Designing a Minibinder Against a Nudix Hydrolase Domain

The target is a Nudix hydrolase domain-containing protein from Actinomycetes, and the binder is a minibinder of 70 residues.

Target sequence: MTWTEPSTWYANLPAFHAATAAFITDAVGDVLLVKPTYRDHWAFPGGYVEQDEYPHQACAREAREELGIAVAVGELLVVDWAPPAGQRPRALVHFTFDCGTVTRHDGFTLPRQEIEDAGFFAPDEAQQRLPGNVAPRVGAAIRARTRRTPIYLADGGTAARQCRQD

Starting binder sequence: MTIEELEQQFAELLKHITEDAMQALEAHINAFKGSPEDMRRAKSLMRRLRKVMDAWYDPTGAGFGSAIRR

Predicted structure:
């Protein structure tokens, strides 16, 4: 019995979660965040990528589900490798996509049991509303949009800084 | 259980989150069978529940920037 079923072989490979976020700004560059009812802080619109979709498709779906809007998902801005944390035993690859600019006059339809608020914040204010490992994704997304080149982060930091801190 | 009853359980969970209630609802959704439309609603409900569960199990929020309320 030297042969392994293909499905068993693939099931035994290392696997990681994928998640996505929509980077949305207004005309002056303020960043759109949502406030979940079950969290003590704000978050980017977003969520886990499902088995049957690409990360950019999950990004559009989450914007629809959390804000009630259709966005054009553009270029990748940030990839952040989030190591296992809390009781989550697998690392998570987080994709931030450029979802462009919306006006503050666009009506949001929030699922109020789950999202208590949505708001636009200046970049520094958005960073203050996010957890420490997530906050760097704001500046990285802005730089990536300007440079038109995606930025890789390891747990919110550059690869050189992460290696030094190990 | 009907899909409407599952959705009501989620609404009640959001009023007072406990691990037992999250795990019970997850089990009920996993066992649910219904029409194709009801199965799509159940899949959506599971995604929504998993965000709450993620807040419970990953309080750092490194993946989504979230921490659970007590």
């Amino acid at each position: 019995m030297t042969w392994t079923e293909p499905s068993t072989w693939y099931a035994n490979l290392p696997a990681f979660h994928a998640a996505t976020a929509a980077f949305i700004t207004d005309a002056v560059g303020d960043v759109l965040l949502v406030k979940p009812t079950y969290r003590d802080h704000w978050a980017f619109p977003g969520g886990y990528v499902e088995q049957d979709e690409y990360p950019h498709q999950a990004c559009a779906r989450e914007a629809r589900e959390e804000l009630g809007i259709a966005v054009a998902v553009g270029e990748l801005l940030v990839v952040d490798w989030a190591p296992p944390a809390g009781q989550r035993p697998r690392a998570l690859v987080h994709f931030t996509f450029d979802c462009g600019t919306v006006t503050r006059h666009d009506g949001f339809t929030l699922p109020r049991q789950e999202i208590e608020d949505a708001g636009f914040f200046a970049p520094d204010e958005a960073q203050q509303r996010l957890p420490g490992n997530v906050a760097p994704r704001v500046g990285a997304a802005i730089r990536a949009r300007t440079r038109r080149t995606p930025i890789y982060l390891a747990d919110g930091g550059t690869a050189a800084r992460q290696c030094r801190q190990d | 259980m009907t899909i409407e009853e599952l959705e009501q359980q989620f609404a009640e969970l959001l009023k007072h989150i406990t691990e037992d209630a999250m795990q019970a609802l997850e089990a009920h959704i996993n066992a649910f069978k219904g029409s194709p439309e009801d199965m799509r609603r159940a899949k959506s409900l599971m995604r929504r529940l998993r965000k709450v569960m993620d807040a419970w199990y990953d309080p750092t929020g490194a993946g989504f920037g979230s921490a659970i309320r007590r």

The structures and the effects on binding described here are all computed, not measured: a structure prediction model modelled each complex, and each effect was judged from how that model scored the interface.

The first variant carried three mutations, W56Y, A67G and I68L. W56 sat near the end of the binder's third helix and had no steady contact with the target. A67 and I68 lay in the C-terminal loop, where they made only slight contact with the target's D40 and Y38 respectively. If this trio was engineered into the binder, the target was predicted to find it a tighter partner, so all three mutations were carried into the running best. Y56 still touched nothing steadily, but G67 now formed a backbone-to-backbone hydrogen bond with D40, and L68 packed against Y38. The closer fit of the loop may explain the gain, though the three changes were not separated.

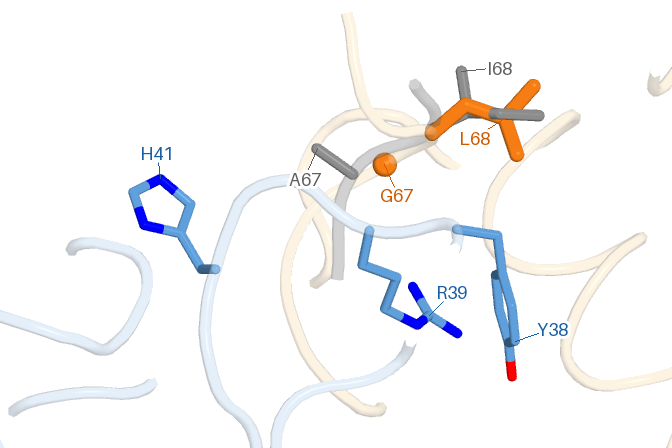
Close-up of A67G and I68L near target residues Y38, R39 and H41, with the old side chains in gray, the new ones in orange and the target in blue. These views use one predicted model apiece and draw its polar contacts as dashes; the text follows the consensus of the predictions, so the two can differ.

The second variant combined A11F, S44T and A55M. In the running best, A11 on the first helix lightly touched the target's Q113, S44 on the third helix brushed E65, and A55, also on the third helix, packed against Y38 and R39. When these mutations were applied, contact with the target was predicted to weaken greatly, and they were dropped. The model did not settle on a trustworthy placement for the complex, so no new contacts can be read from it. All three side chains grew, and any of them may have been too bulky for its place.

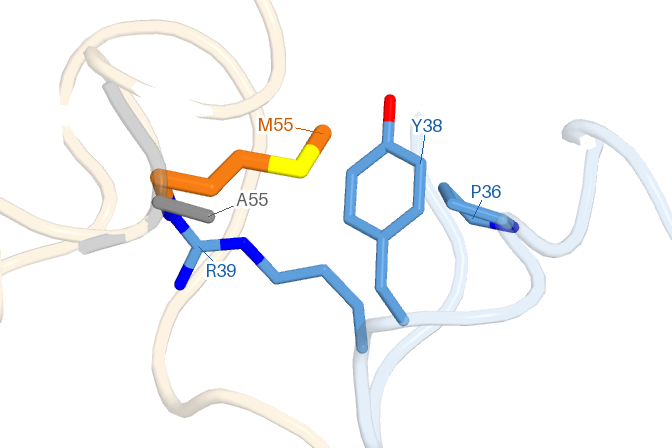
Close-up of A55M near target residues P36, Y38 and R39.

The next variant held A55I, A62Q and L68H. A55 packed against Y38 and R39, the backbone of loop residue A62 hydrogen-bonded to the target's R137, and L68 packed against Y38. With these mutations, binding was predicted to weaken by a wide margin, and the running best stood. I55 kept R39 but lost Y38, Q62 turned to N133, and H68 found no steady partner. Beyond the mutated positions, the binder's D58 lost its salt bridge with R88. Replacing greasy L68 with a more polar histidine may have contributed, but the three effects cannot be told apart.

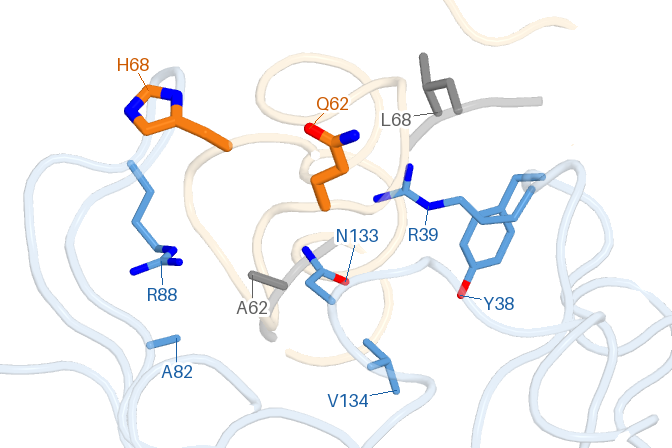
Close-up of A62Q and L68H near target residues Y38, R39, A82, R88, N133 and V134.

R47Y, G61F and F64L came next. R47, on the third helix, packed against E50 and R61 and formed a salt bridge with E65, despite the like charge of R61 close by. G61 in the loop barely met V134, while F64, further along, packed against A19, G47 and Y48. With the three in place, predicted binding fell steeply, and none was kept. Y47 still packed against E50 and R61 but could not form the salt bridge, F61 reached L92, and L64 lost steady contact altogether. The missing positive charge at 47 and the missing aromatic ring at 64 are both plausible causes.

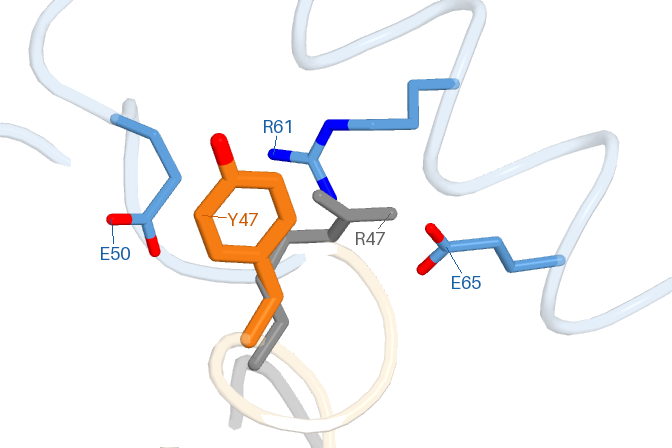
Close-up of R47Y near target residues E50, R61 and E65.

Another variant joined R50K, G65D and L68P. The binder's R50, on the third helix, formed a salt bridge with the target's E50. G65 lightly touched R39, P131 and V134, and L68 packed against Y38. The model suggested that this set left affinity for the target lower than before, and it was set aside. None of the three new residues held a steady contact, and the backbones of K51, A62 and S66 lost hydrogen bonds as well. Proline is smaller than leucine and offers less greasy surface to Y38, which may be part of the story.

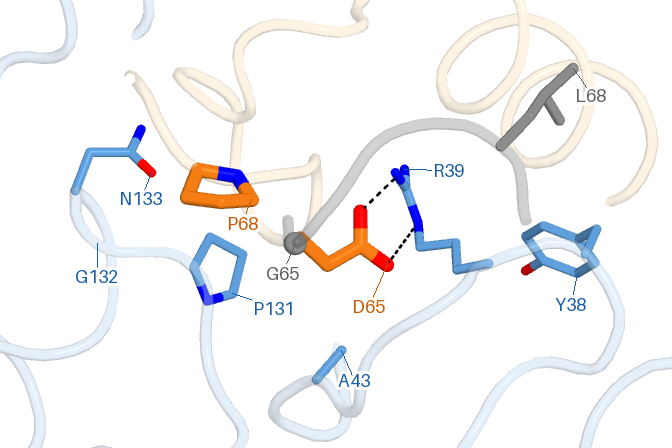
Close-up of G65D and L68P near target residues Y38, R39, A43, P131, G132 and N133.

A55L was then tried alone. A55 packed against Y38 and R39. With A55L installed, the binder was predicted to prove far inferior, and alanine was retained. L55 made only a glancing contact with R39, L68 lost its packing on Y38, and the side chain of S66 lost its hydrogen bonds to the backbone of D40 and H41. Since this was a single mutation, the predicted loss belongs to it. Leucine is probably too large for the space that alanine fills.

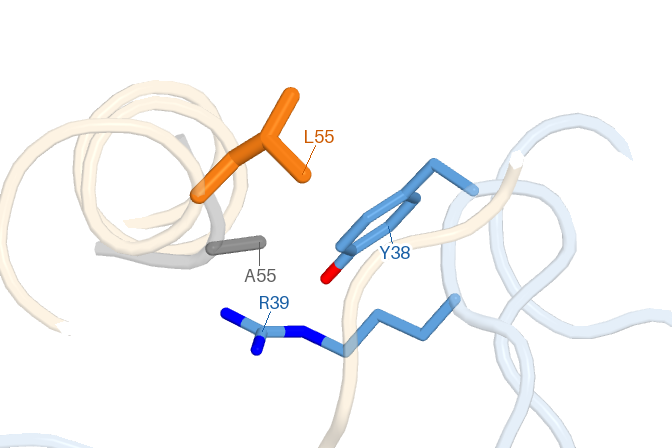
Close-up of A55L near target residues Y38 and R39.

R50K was also tested by itself. The residue it replaced, R50, formed a salt bridge with the target's E50. If R50K was engineered into this binder, the target was predicted to find it an essentially unchanged partner, and the running best kept its arginine. K50 formed the same salt bridge, as expected when one positive charge replaces another. This makes R50K an unlikely main cause of the drop seen when it was joined with G65D and L68P.

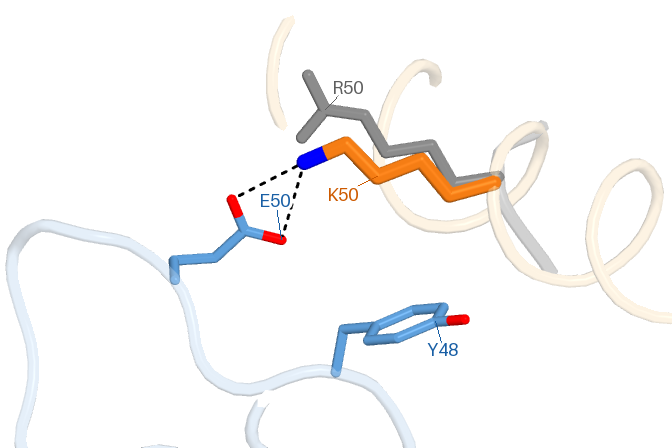
Close-up of R50K near target residues Y48 and E50.

The variant that followed carried G63A, L68I and R69K, all in the C-terminal loop. The backbone of G63 hydrogen-bonded to H94 and R137, and L68 packed against Y38. R69 formed a salt bridge with E116, packed against Y38 and R39, and hydrogen-bonded to the backbone of T37 and Y38, although the like charge of K35 was near. When these mutations were applied, contact with the target was predicted to weaken, and they were not adopted. A63 lost R137 but packed against L92, I68 only grazed Y38 and D40, and K69 kept the salt bridge while losing T37 and R39. Lysine preserves the charge but offers fewer hydrogen-bonding groups than arginine, which may have mattered.

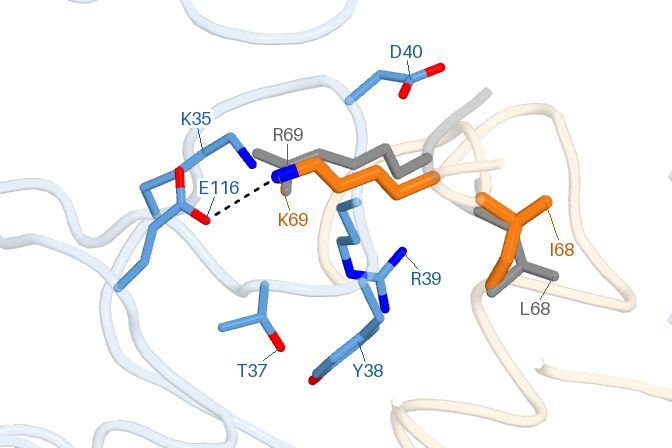
Close-up of R69K and L68I near target residues K35, T37, Y38, R39, D40 and E116.

I17S, R47Y and F64Y formed the next set. I17, in the loop after the first helix, barely met Y38. R47 held its salt bridge with E65 and its packing on E50 and R61, and F64 packed against A19, G47 and Y48. With these mutations, binding was predicted to weaken severely, and the running best was unchanged. S17 touched nothing steadily, and Y47 again kept its packing without the salt bridge. Y64 still met G47 and Y48, exchanging A19 for R39. The lost charge at 47 is a reasonable suspect, but the set does not isolate it.

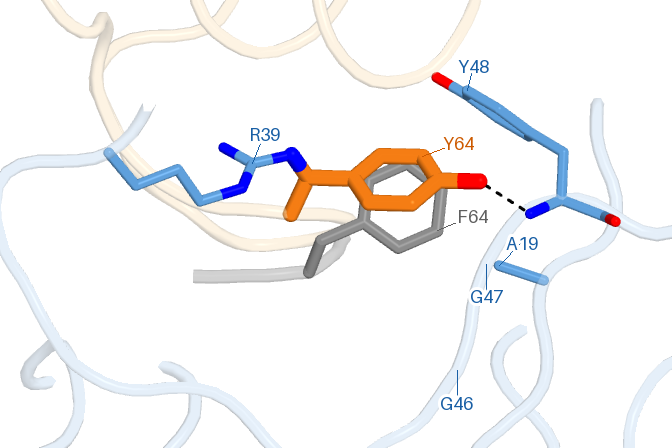
Close-up of F64Y near target residues A19, R39, G46, G47 and Y48.

F64M tested that loop position alone. F64 packed against A19, G47 and Y48. With F64M in place, predicted binding fell, and phenylalanine stayed. M64 still packed against G47 and Y48 but no longer reached A19, and several hydrogen bonds from K51, S66 and R69 were lost. Methionine is greasy but not aromatic, so a flat ring beside Y48 may be what this position favors.

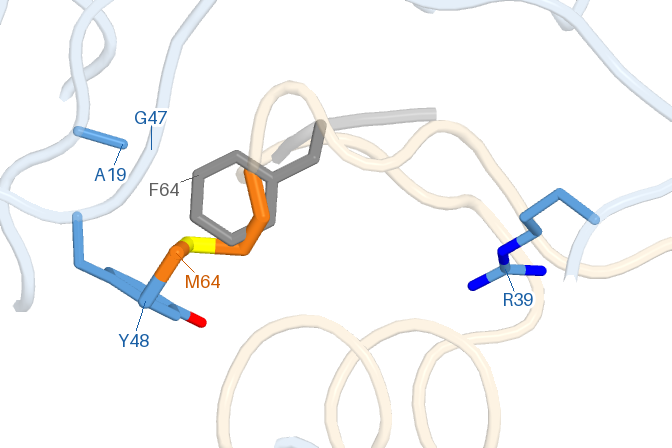
Close-up of F64M near target residues A19, R39, G47 and Y48.

L14A moved to the first helix, where L14 packed against the target's Q113. The model suggested that L14A left affinity for the target far lower than before, and the mutation was rejected. A14 barely reached Q113. Its neighbor A11 now packed there, and I17 and K51 packed on Y38, yet these new contacts did not make up for the change. The likely reason is size: alanine leaves much less greasy surface to bury.

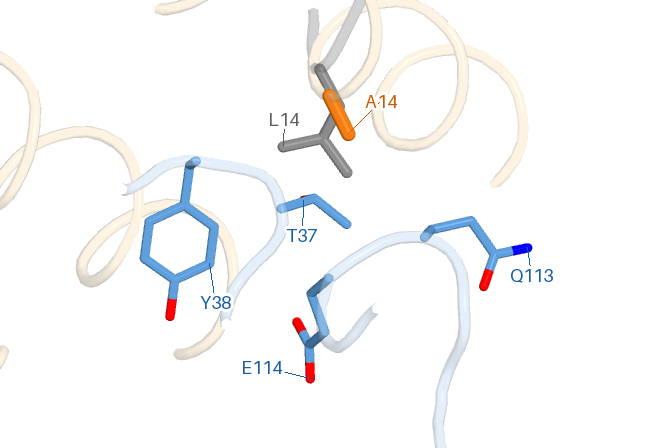
Close-up of L14A near target residues T37, Y38, Q113 and E114.

G67A returned one loop position to its starting residue. G67 shared a backbone-to-backbone hydrogen bond with D40. With G67A installed, the binder was predicted to prove inferior, and glycine was kept. A67 had no steady contact, and the backbones of K51, A62 and S66 also lost hydrogen bonds. The extra methyl group may crowd the loop where its backbone lies close to the target. The result also suggests that A67G helped within the first variant.

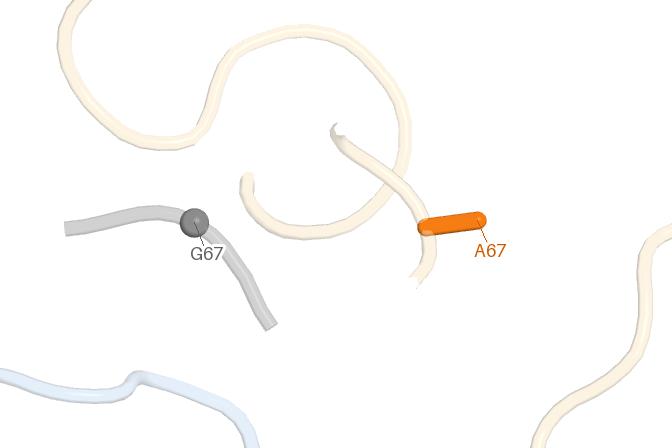
Close-up of G67A, with the old binder laid onto the new pose and no target residue close enough to be drawn.

K43Y changed a residue near the start of the third helix, where K43 formed a salt bridge with the target's D52. If K43Y was engineered into the binder, the target was predicted to find it a looser partner, so lysine remained. Y43 made no steady contact. Tyrosine carries no positive charge to pair with D52, which offers a simple explanation, although a few contacts in the distant loop were lost too.

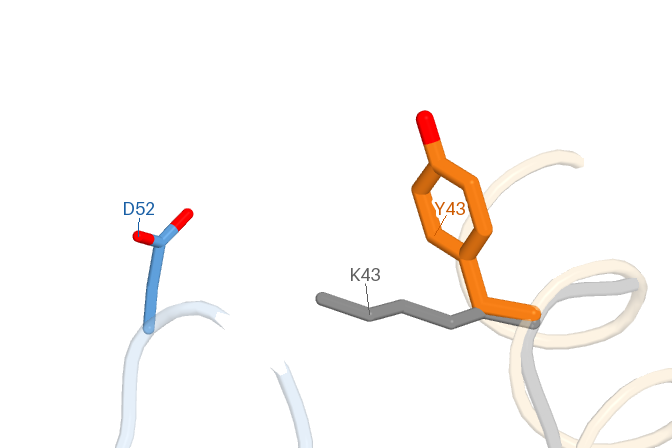
Close-up of K43Y near target residue D52.

P59I altered the loop just after the third helix, where P59 made slight contact with G86. When P59I was applied, contact with the target was predicted to weaken, and proline stayed. I59 touched nothing steadily, and the whole binder shifted in its modelled position. D58 exchanged its salt bridge with R88 for one with R39, and Y57 lost its backbone hydrogen bond with Q87. The contacts do not show why this mutation caused the shift.

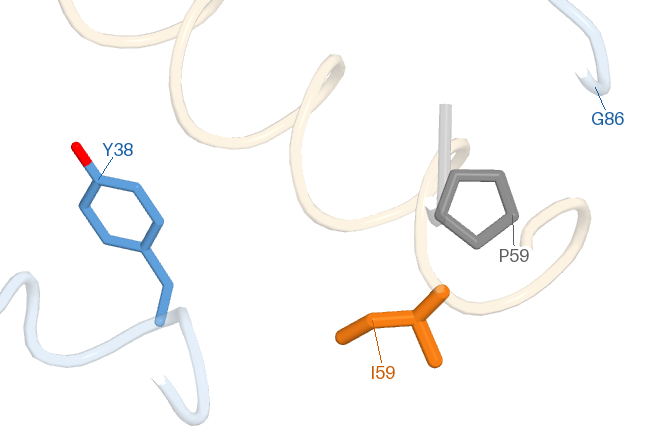
Close-up of P59I near target residues Y38 and G86.

F64N placed a polar residue where F64 packed against A19, G47 and Y48. With F64N, binding was predicted to weaken, and it was not carried forward. N64 lost all of that packing, and its backbone formed a hydrogen bond to R39 instead. Asparagine is small and polar, so it probably cannot replace the greasy contact made by the ring.

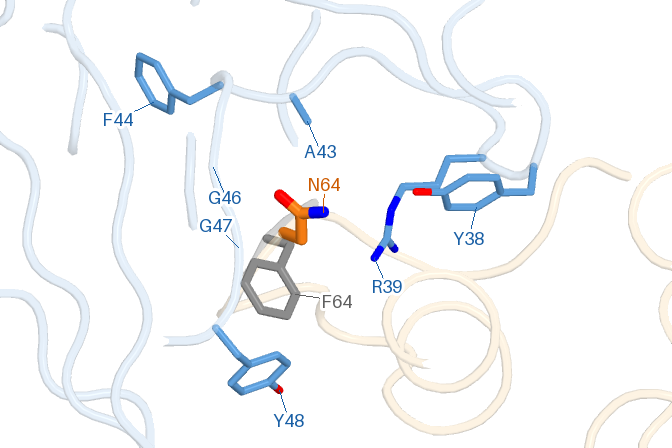
Close-up of F64N near target residues Y38, R39, A43, F44, G46, G47 and Y48.

A55K, L68I and R69Q were combined next. A55 packed against Y38 and R39, L68 packed against Y38, and R69 held its salt bridge with E116 along with its contacts to T37, Y38 and R39. With the three in place, predicted binding fell drastically, and all were discarded. K55 packed against R39 and hydrogen-bonded to the backbone of Y38, I68 still packed on Y38, and Q69 had no steady contact. Glutamine cannot supply the charge that paired with E116, while K55 put a second positive charge beside R39. Either could be to blame.

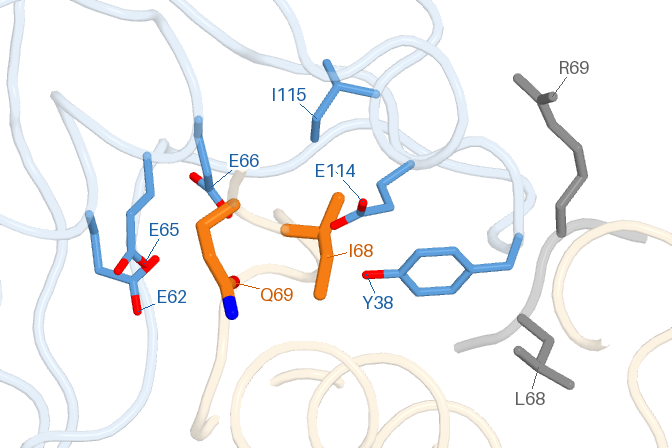
Close-up of R69Q and L68I, with the old binder laid onto the new pose, near target residues Y38, E62, E65, E66, E114 and I115.

S66G changed another loop residue. The backbone of S66 hydrogen-bonded to R39, while its side chain hydrogen-bonded to the backbone of D40 and H41 and packed against H41. The model suggested that S66G left affinity for the target higher than before, and the mutation joined the running best. G66 kept the backbone bond to R39 but gave up the side-chain contacts. In their place, the backbone of G65 bonded with H41, and that of G67 gained a further bond to D40. F64 lost A19 and L68 lost Y38, so the gain was not free. The smaller residue may let the loop's backbone sit closer to the target.

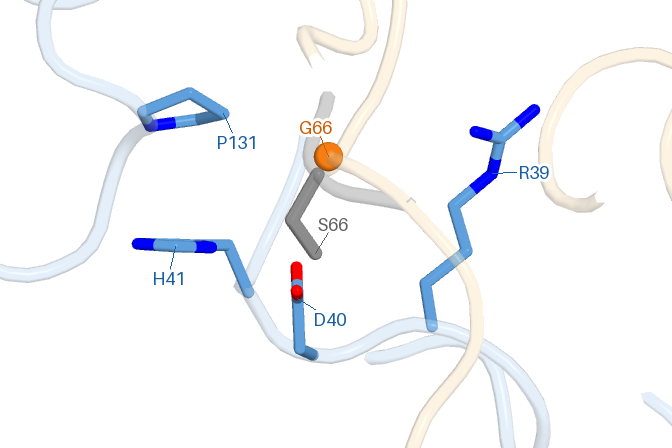
Close-up of S66G near target residues R39, D40, H41 and P131.

R47K, R48H and R50Y altered three positions on the third helix of this updated design. R47 formed a salt bridge with E65 and packed against E50 and R61, R48 formed a salt bridge with E114 and packed on it, and the binder's R50 formed a salt bridge with the target's E50. With these mutations installed, the binder was predicted to prove far inferior, and the arginines were kept. K47 paired with both E50 and E65, H48 kept a hydrogen bond and packing with E114, and Y50 had no steady contact. The helix had lost positive charge facing an acidic surface, a likely reason for the fall, though the shares of the three cannot be divided.

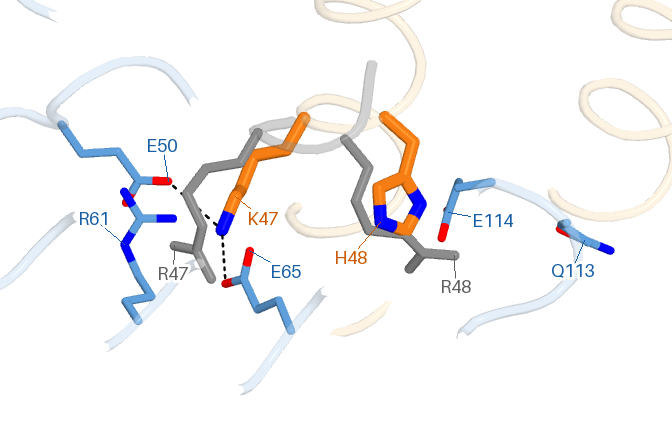
Close-up of R47K and R48H near target residues E50, R61, E65, Q113 and E114.

The overall best was therefore the design carrying W56Y, S66G, A67G and I68L, which was predicted to bind far better than the starting binder.

Final binder sequence: MTIEELEQQFAELLKHITEDAMQALEAHINAFKGSPEDMRRAKSLMRRLRKVMDAYYDPTGAGFGGGLRR

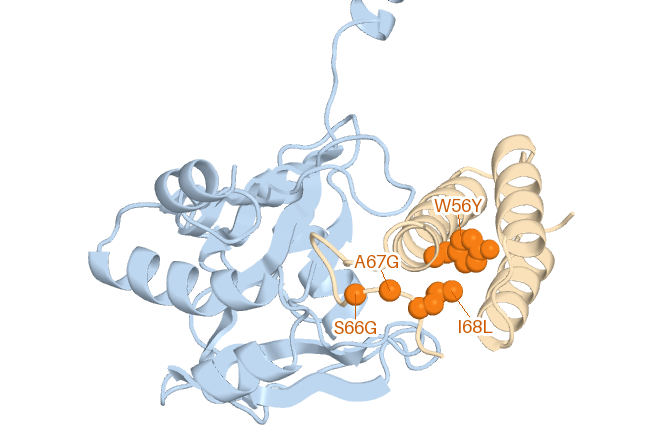
The whole final complex, with the target in pale blue, the binder in pale orange and the side chains that differ from the start shown as orange spheres.

Taken together, the predictions favor a binder that meets this target with a positively charged third helix and a slim, close-lying loop. On the helix, R47, R48, R50 and K51 face the target's acidic E50, E62, E65, E66 and E114. Position 50 appears to accept lysine as well as arginine. Uncharged replacements at 47 and 50 appeared only in variants predicted to be worse, but always alongside other mutations. K51 was never changed, so its importance is inferred from its contacts alone.

Position 55 favors a small residue: leucine was predicted to be much worse by itself, and methionine, isoleucine and lysine appeared only in sets that fell just as badly. Position 14 favors a large greasy side chain, and position 64 favors phenylalanine over methionine or asparagine. Tyrosine and leucine at 64 were never tested alone.

In the loop, glycine is favored at 66 and 67, where the backbone meets R39 and D40. R69 pairs with E116, and both sets that replaced it were predicted to be worse, though neither isolates it. Position 68 is less clear, since the final design does without its packing on Y38. The things to avoid, as far as these predictions go, are bulk at 55, added side chains at 67, loss of greasy surface at 14 and 64, and loss of positive charge along the third helix.